Student: Which surface of this PilZ domain-containing protein does the 68-residue minibinder cover?

The target sequence is: MNFEARRFRKNTRTTVWPDIRATLKIIDPYSDKRKALTIQGRVNDLGGAGMFLLTDESVPVPAKADIIIDFDSGNSPELVLTARGEIVRRTSRGVGLRFTAIDMSDLQRCILARMNR

The starting binder is: MSETREEIVQKFLNPLRLLLEFYEAFGMSEEEITKALQKMFTEFSKSADPEDVELGRKKFKEFLREFQ

Predicted complex (target, then binder):
Amino acid sequence: MNFEARRFRKNTRTTVWPDIRATLKIIDPYSDKRKALTIQGRVNDLGGAGMFLLTDESVPVPAKADIIIDFDSGNSPELVLTARGEIVRRTSRGVGLRFTAIDMSDLQRCILARMNR
Amino acid sequence: MSETREEIVQKFLNPLRLLLEFYEAFGMSEEEITKALQKMFTEFSKSADPEDVELGRKKFKEFLREFQ
Repeated sequence: MNFEARRFRKNTRTTVWPDIRATLKIIDPYSDKRKALTIQGRVNDLGGAGMFLLTDESVPVPAKADIIIDFDSGNSPELVLTARGEIVRRTSRGVGLRFTAIDMSDLQRCILARMNR
Repeated sequence: MSETREEIVQKFLNPLRLLLEFYEAFGMSEEEITKALQKMFTEFSKSADPEDVELGRKKFKEFLREFQ
């Protein structure tokens, strides 16, 4: 069957370590002064296409965001990954984001450090 | 008590699935992805017990075969 090489693409979101946190820095496009918002929460799902962040805070949708993902609960400044993305969904539990830019070397470093713990 | 050797190896493989999803989403070639994943297995092998490395190698080969 000629589809076997693509089986991994169906697993787009994975729950990883439960203690990964993220901060979103958003410029609210609907405020008169382009107000900056900072939203924090736990990463519930993380995948190549995006992530789901658990938070009670209100956010604009859609909105561009600078994303900071902390792989070590604030204990290791070098295990912090920066990315850019867009908030595309809001639910009662949190927000869904799509990644638009991410540093793969930083991602690899963060993942490797968590694998070795 | 830490559990089975299978659980230890799975803790290694789950992050590789995550990396694969990122690599594909950002357009890395199959060759580049394979090299990156092999590098990650090499790093795992440096710190894991020899028996875990042996099971990990088997599971990693299965993982790559399914990807390719």

Tutor: It covers a largely hydrophobic patch formed by the target helix carrying M104, L107, Q108, I111, L112 and M115, together with W17, L46 to G48, and F99 to I102. Binder helix 1 makes most of the contact, helped by helix 2. Every structure and outcome here comes from computation, and none has been measured.

Student: Taking that binder as the baseline, what does the mutation L19F do?

Tutor: L19, on helix 1, lies against target L107, Q108 and I111. With phenylalanine, the modelled interaction gets weaker. The ring also reaches target M104, but binder F26 loses that contact and binder Y23 loses its hydrogen bond to Q108, suggesting crowding.

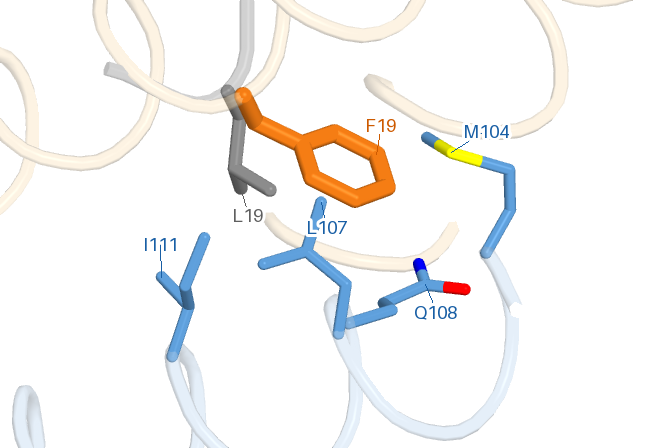
L19F is shown with the old side chain gray, the new one orange, and target M104, L107, Q108 and I111 blue. Each close-up shows one of several predicted models, with close polar atoms joined by dashes; the description keeps to bonds found in a majority of the models.

Student: And P15A, in the same helix?

Tutor: P15 touches target W17 and M115. The change is computed to be favorable and enters the baseline. Alanine keeps only M115, so contacts don't explain the gain; it may help by restoring a helical backbone hydrogen bond that proline cannot donate.

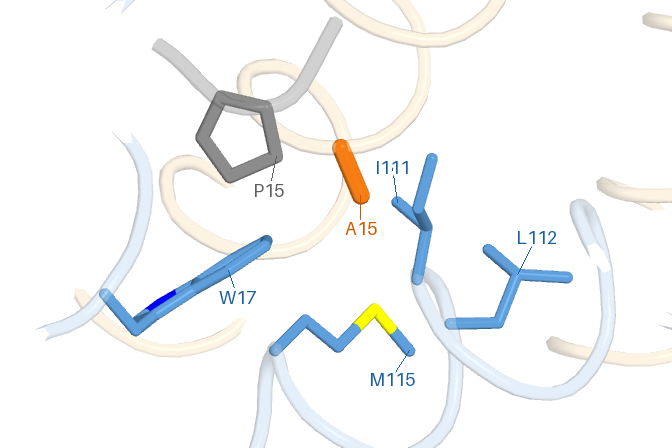
P15A appears beside target W17, I111, L112 and M115.

Student: What about F26I, at the end of helix 1?

Tutor: F26 rests on target F99, T100, I102 and M104. The modelled interaction gets much weaker. Isoleucine retains only M104 and the binder shifts, probably because a shorter, branched side chain cannot span the patch.

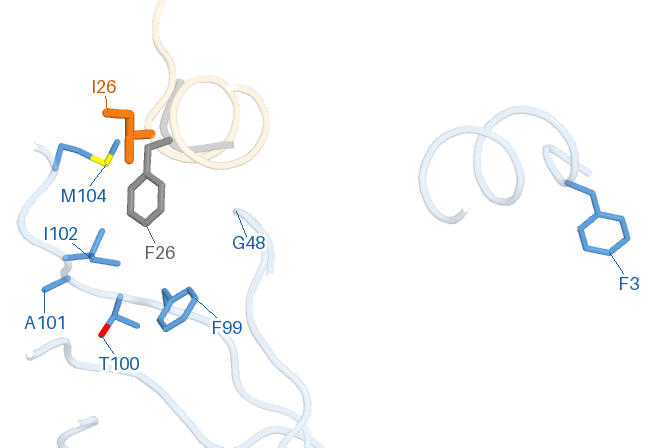
F26I is drawn with target F99 to I102 and M104.

Student: How does L18A+E24R+F26M+G27K fare?

Tutor: L18 touches target W17 and I111, and F26 its patch, while E24 and G27 make no lasting contact. This step is computed to be very unfavorable. A18 only grazes I111, M26 keeps just I102 and M104, and binder F22 leaves target F99 as the binder moves. Lost hydrophobic bulk is a plausible cause, though no mutation is isolated.

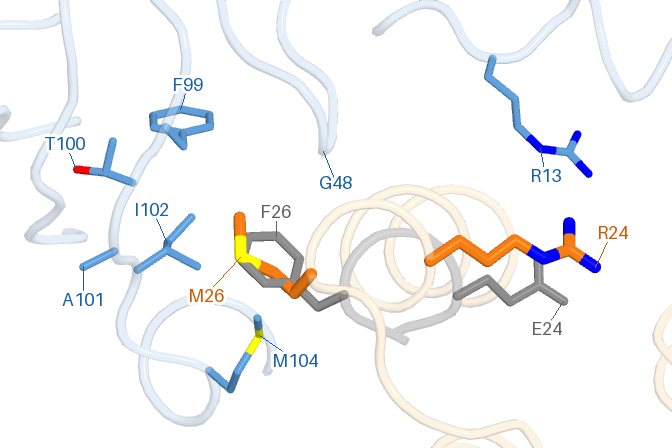
F26M and E24R are shown with target R13, F99, I102 and M104.

Student: What happens with A15L?

Tutor: A15 sits against target M115. Leucine makes the modelled interaction weaker, so alanine stays. It adds contact with target I111, but the site seems to prefer a small helix-forming residue.

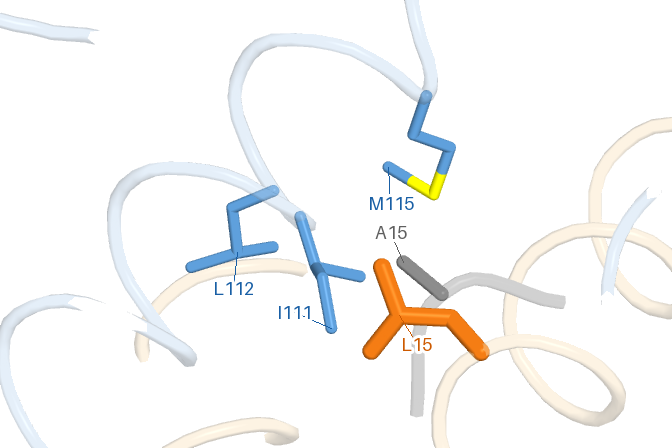
A15L lies near target I111, L112 and M115.

Student: And K11I+L19V+F26Y+A36D?

Tutor: K11 touches target M115 and hydrogen-bonds to its backbone. L19 meets target L107, Q108, I111 and L112, F26 covers its patch, and A36 has no regular partner. The combination is computed to be highly unfavorable. No reliable bound arrangement emerges, so the cause stays unresolved.

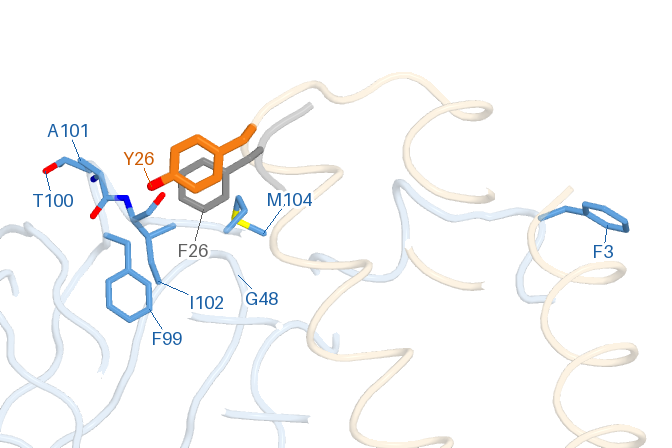
F26Y is pictured with target G48, F99 to I102 and M104.

Student: What does L19F do with A15 in place?

Tutor: L19 starts from those same target helix contacts. The modelled interaction gets far weaker. Phenylalanine trades target L112 for M104, and again the Y23 hydrogen bond and F26's contact with M104 disappear. A new salt bridge from binder E24 to target R7 apparently cannot offset the crowding.

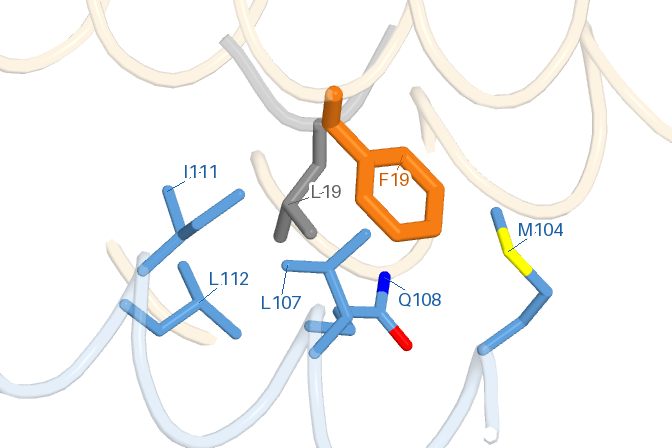
L19F is seen among target M104, L107, Q108, I111 and L112.

Student: What about M40L, on helix 2?

Tutor: M40 leans on target Q108 and L112. Here the modelled interaction gets stronger, making P15A+M40L the baseline. Leucine has the same partners; being less flexible, it may cost less to hold in place.

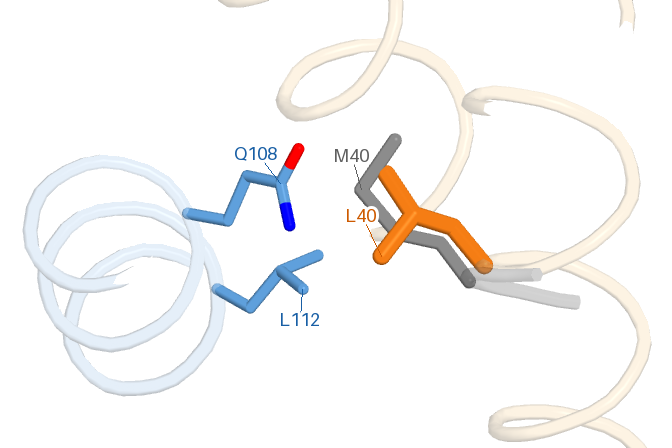
M40L faces target Q108 and L112.

Student: How about S2P+N14D+L19T+K35A?

Tutor: N14 brushes target M115, L19 contacts target L107, Q108 and I111, and S2 and K35 lack steady partners. The modelled interaction hardly changes, so the baseline stands. The binder shifts, D14 hydrogen-bonds to target W17, and T19 only skims Q108 and I111. Gains and losses may cancel.

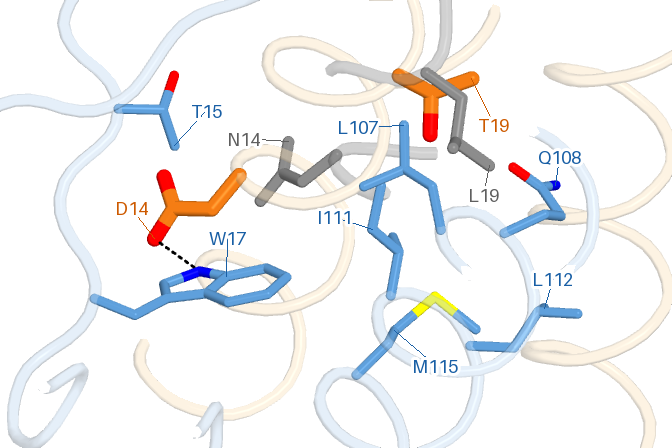
L19T and N14D appear with target W17, Q108, I111 and M115.

Student: And E21I, on helix 1?

Tutor: E21 hydrogen-bonds to the backbone of target G48. Replacing it is computed to be strongly unfavorable. The binder moves, and isoleucine makes only glancing contact with target T12, T14, G47 and G48. Its side chain cannot accept a hydrogen bond, which likely explains the loss.

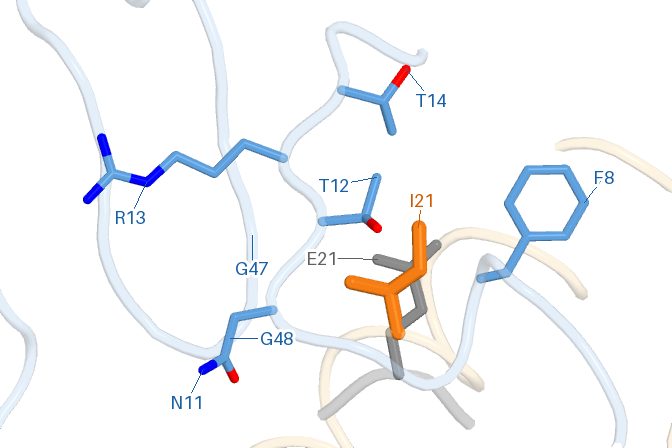
E21I is drawn near target T12, T14, G47 and G48.

Student: What comes of A15Q+L18Y+E21A+F22L?

Tutor: On the target, A15 meets M115, L18 meets W17 and I111, and E21 bonds to G48, while F22 nestles among L46 to G48, F99, I102, M104 and L107. The modelled interaction becomes much weaker. The binder cannot be placed with confidence; disturbing several central contacts is probably too much, but none can be singled out.

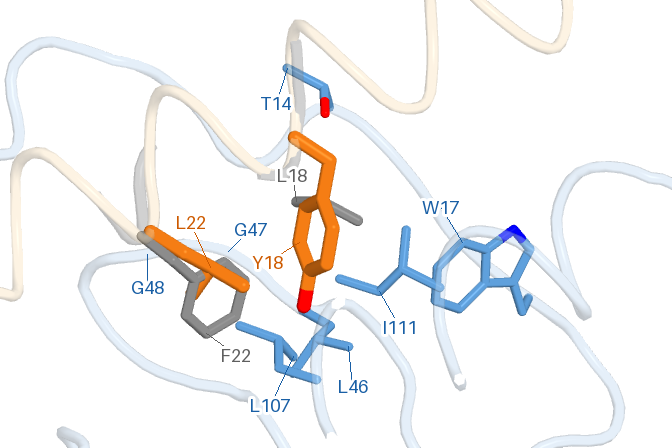
F22L and L18Y are laid onto the earlier pose beside target W17, L46, L107 and I111.

Student: And M1P+N14D+L19T+K61D?

Tutor: M1 and K61 make no consistent contact, while N14 and L19 meet the target helix as before. This step is computed to be about neutral and is not kept. In a shifted pose, D14 touches target W17 and T19 grazes target I111, perhaps another even trade.

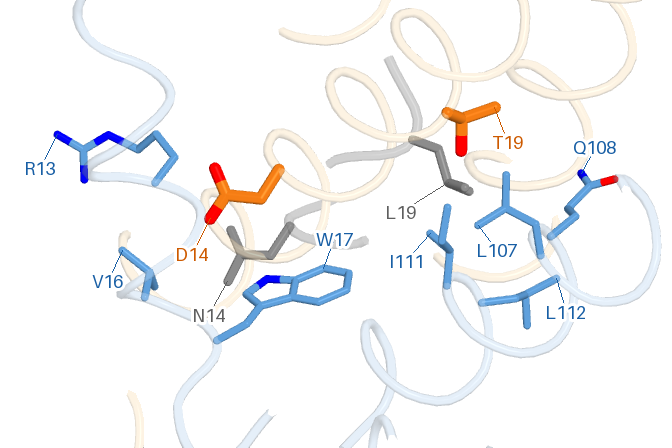
L19T and N14D are shown with target V16, W17, Q108 and I111.

Student: What does L19T do alone?

Tutor: It replaces the leucine against target L107, Q108 and I111. The modelled interaction stays about level, and L19 remains. As the binder shifts, threonine hydrogen-bonds to Q108 while binder Y23 stops doing so. This site seems to tolerate a smaller residue better than a larger one.

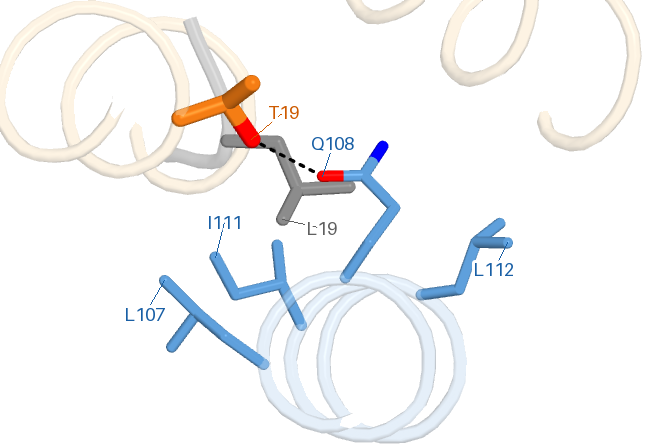
L19T sits by target L107, Q108, I111 and L112.

Student: What about F12L+N14D+E21D+M28Y?

Tutor: F12 touches target L112, N14 brushes target M115, E21 bonds to target G48, and loop residue M28 has no stable contact. The set is computed to be favorable and joins the baseline. With the binder repositioned, L12 meets target M115, D14 meets V16, Y28 reaches M104, and D21 keeps the G48 bond. Binder L40 and F44 also gain M115. Broader coverage may explain it, though no single mutation earns the credit.

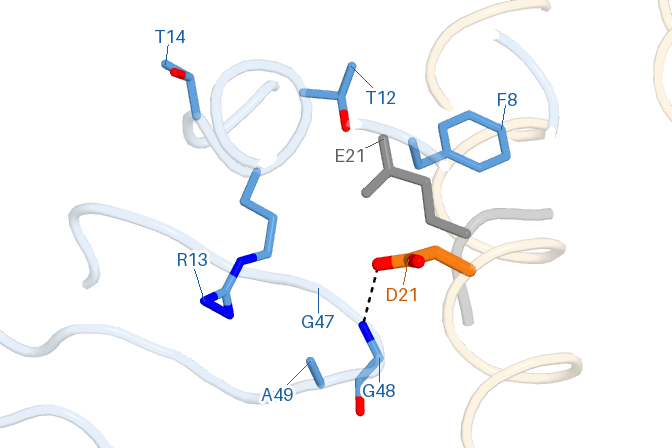
E21D is pictured with target T12 to T14 and G47 to A49.

Student: And L64I, on helix 3?

Tutor: L64 has no steady target partner. The modelled interaction is essentially unchanged, so the baseline holds. Isoleucine has none either, which likely explains it.

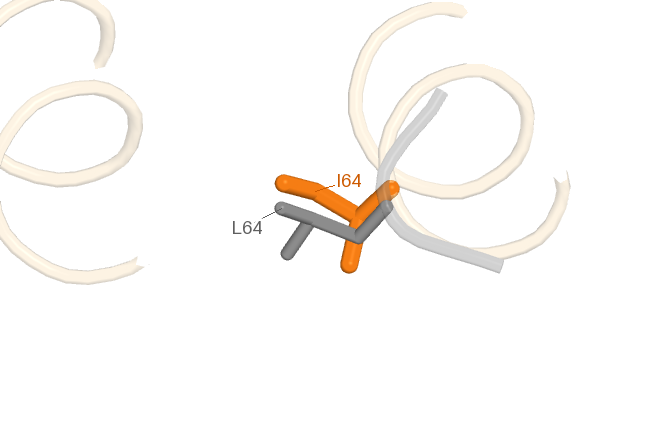
L64I is shown with no target residue close enough to draw.

Student: How does K39V do, on helix 2?

Tutor: K39 lightly touches target Q108. The swap is computed to be roughly neutral and is not adopted. Valine drops that contact, which apparently contributes little.

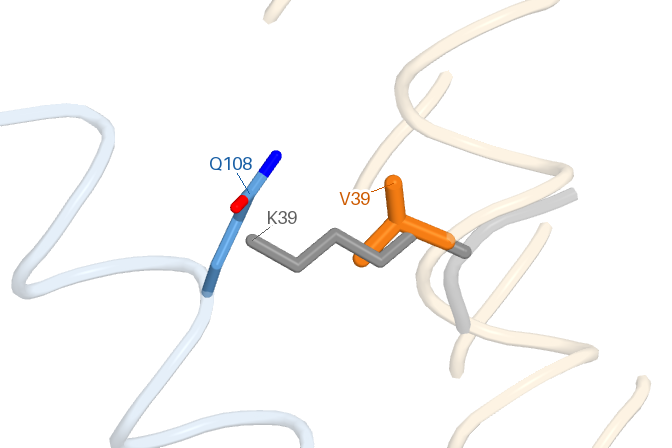
K39V appears with target Q108.

Student: And E3L, near the N-terminus?

Tutor: E3 just reaches target R117. The modelled interaction stays much the same, as does the baseline. Leucine makes no lasting contact, suggesting that this charge pairing matters little.

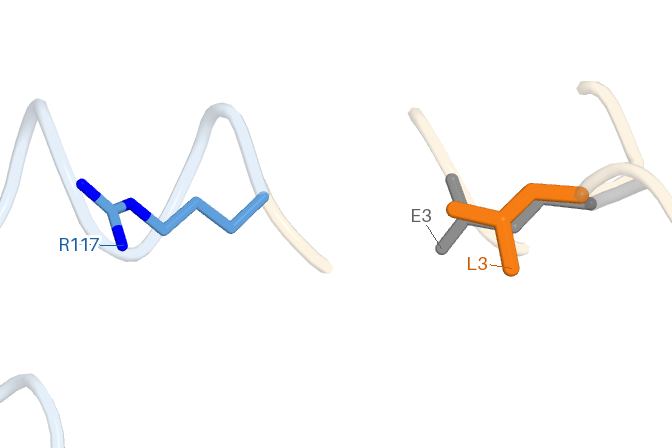
E3L is drawn with target R117.

Student: Which design is best overall?

Tutor: It carries F12L+N14D+P15A+E21D+M28Y+M40L. Its interface is confidently predicted, and its modelled interaction is much stronger than the starting binder's.

Its sequence is: MSETREEIVQKLLDALRLLLDFYEAFGYSEEEITKALQKLFTEFSKSADPEDVELGRKKFKEFLREFQ

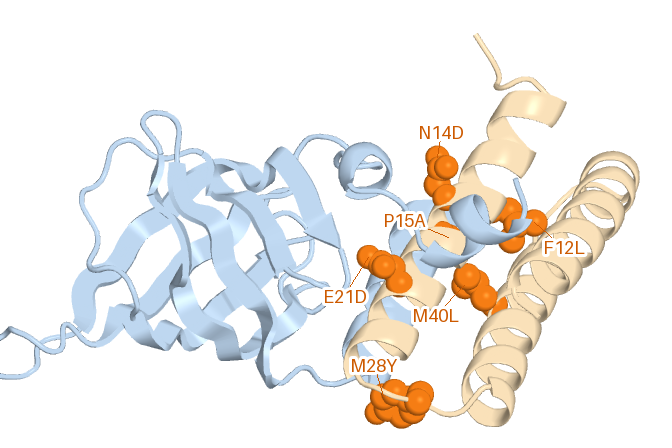
The final complex shows the target in pale blue and the binder in pale orange, with changed side chains as orange spheres.

Student: So what does this target want from a binder?

Tutor: The predictions favor a hydrophobic helix face, with aromatic F22 and F26 on the patch around target F99 and I102, and L18 and L19 against target I111. They favor small alanine at binder position 15 and leucine at 40. Polar contacts border this core: a carboxylate at 21 for the target G48 backbone, and Y23 for target Q108. Binder L12, D14, D21 and Y28 are supported only as a group.

They disfavor proline or leucine at 15, phenylalanine at 19, and isoleucine at 21 or 26, while the peripheral swaps at 3, 39 and 64 make little computed difference.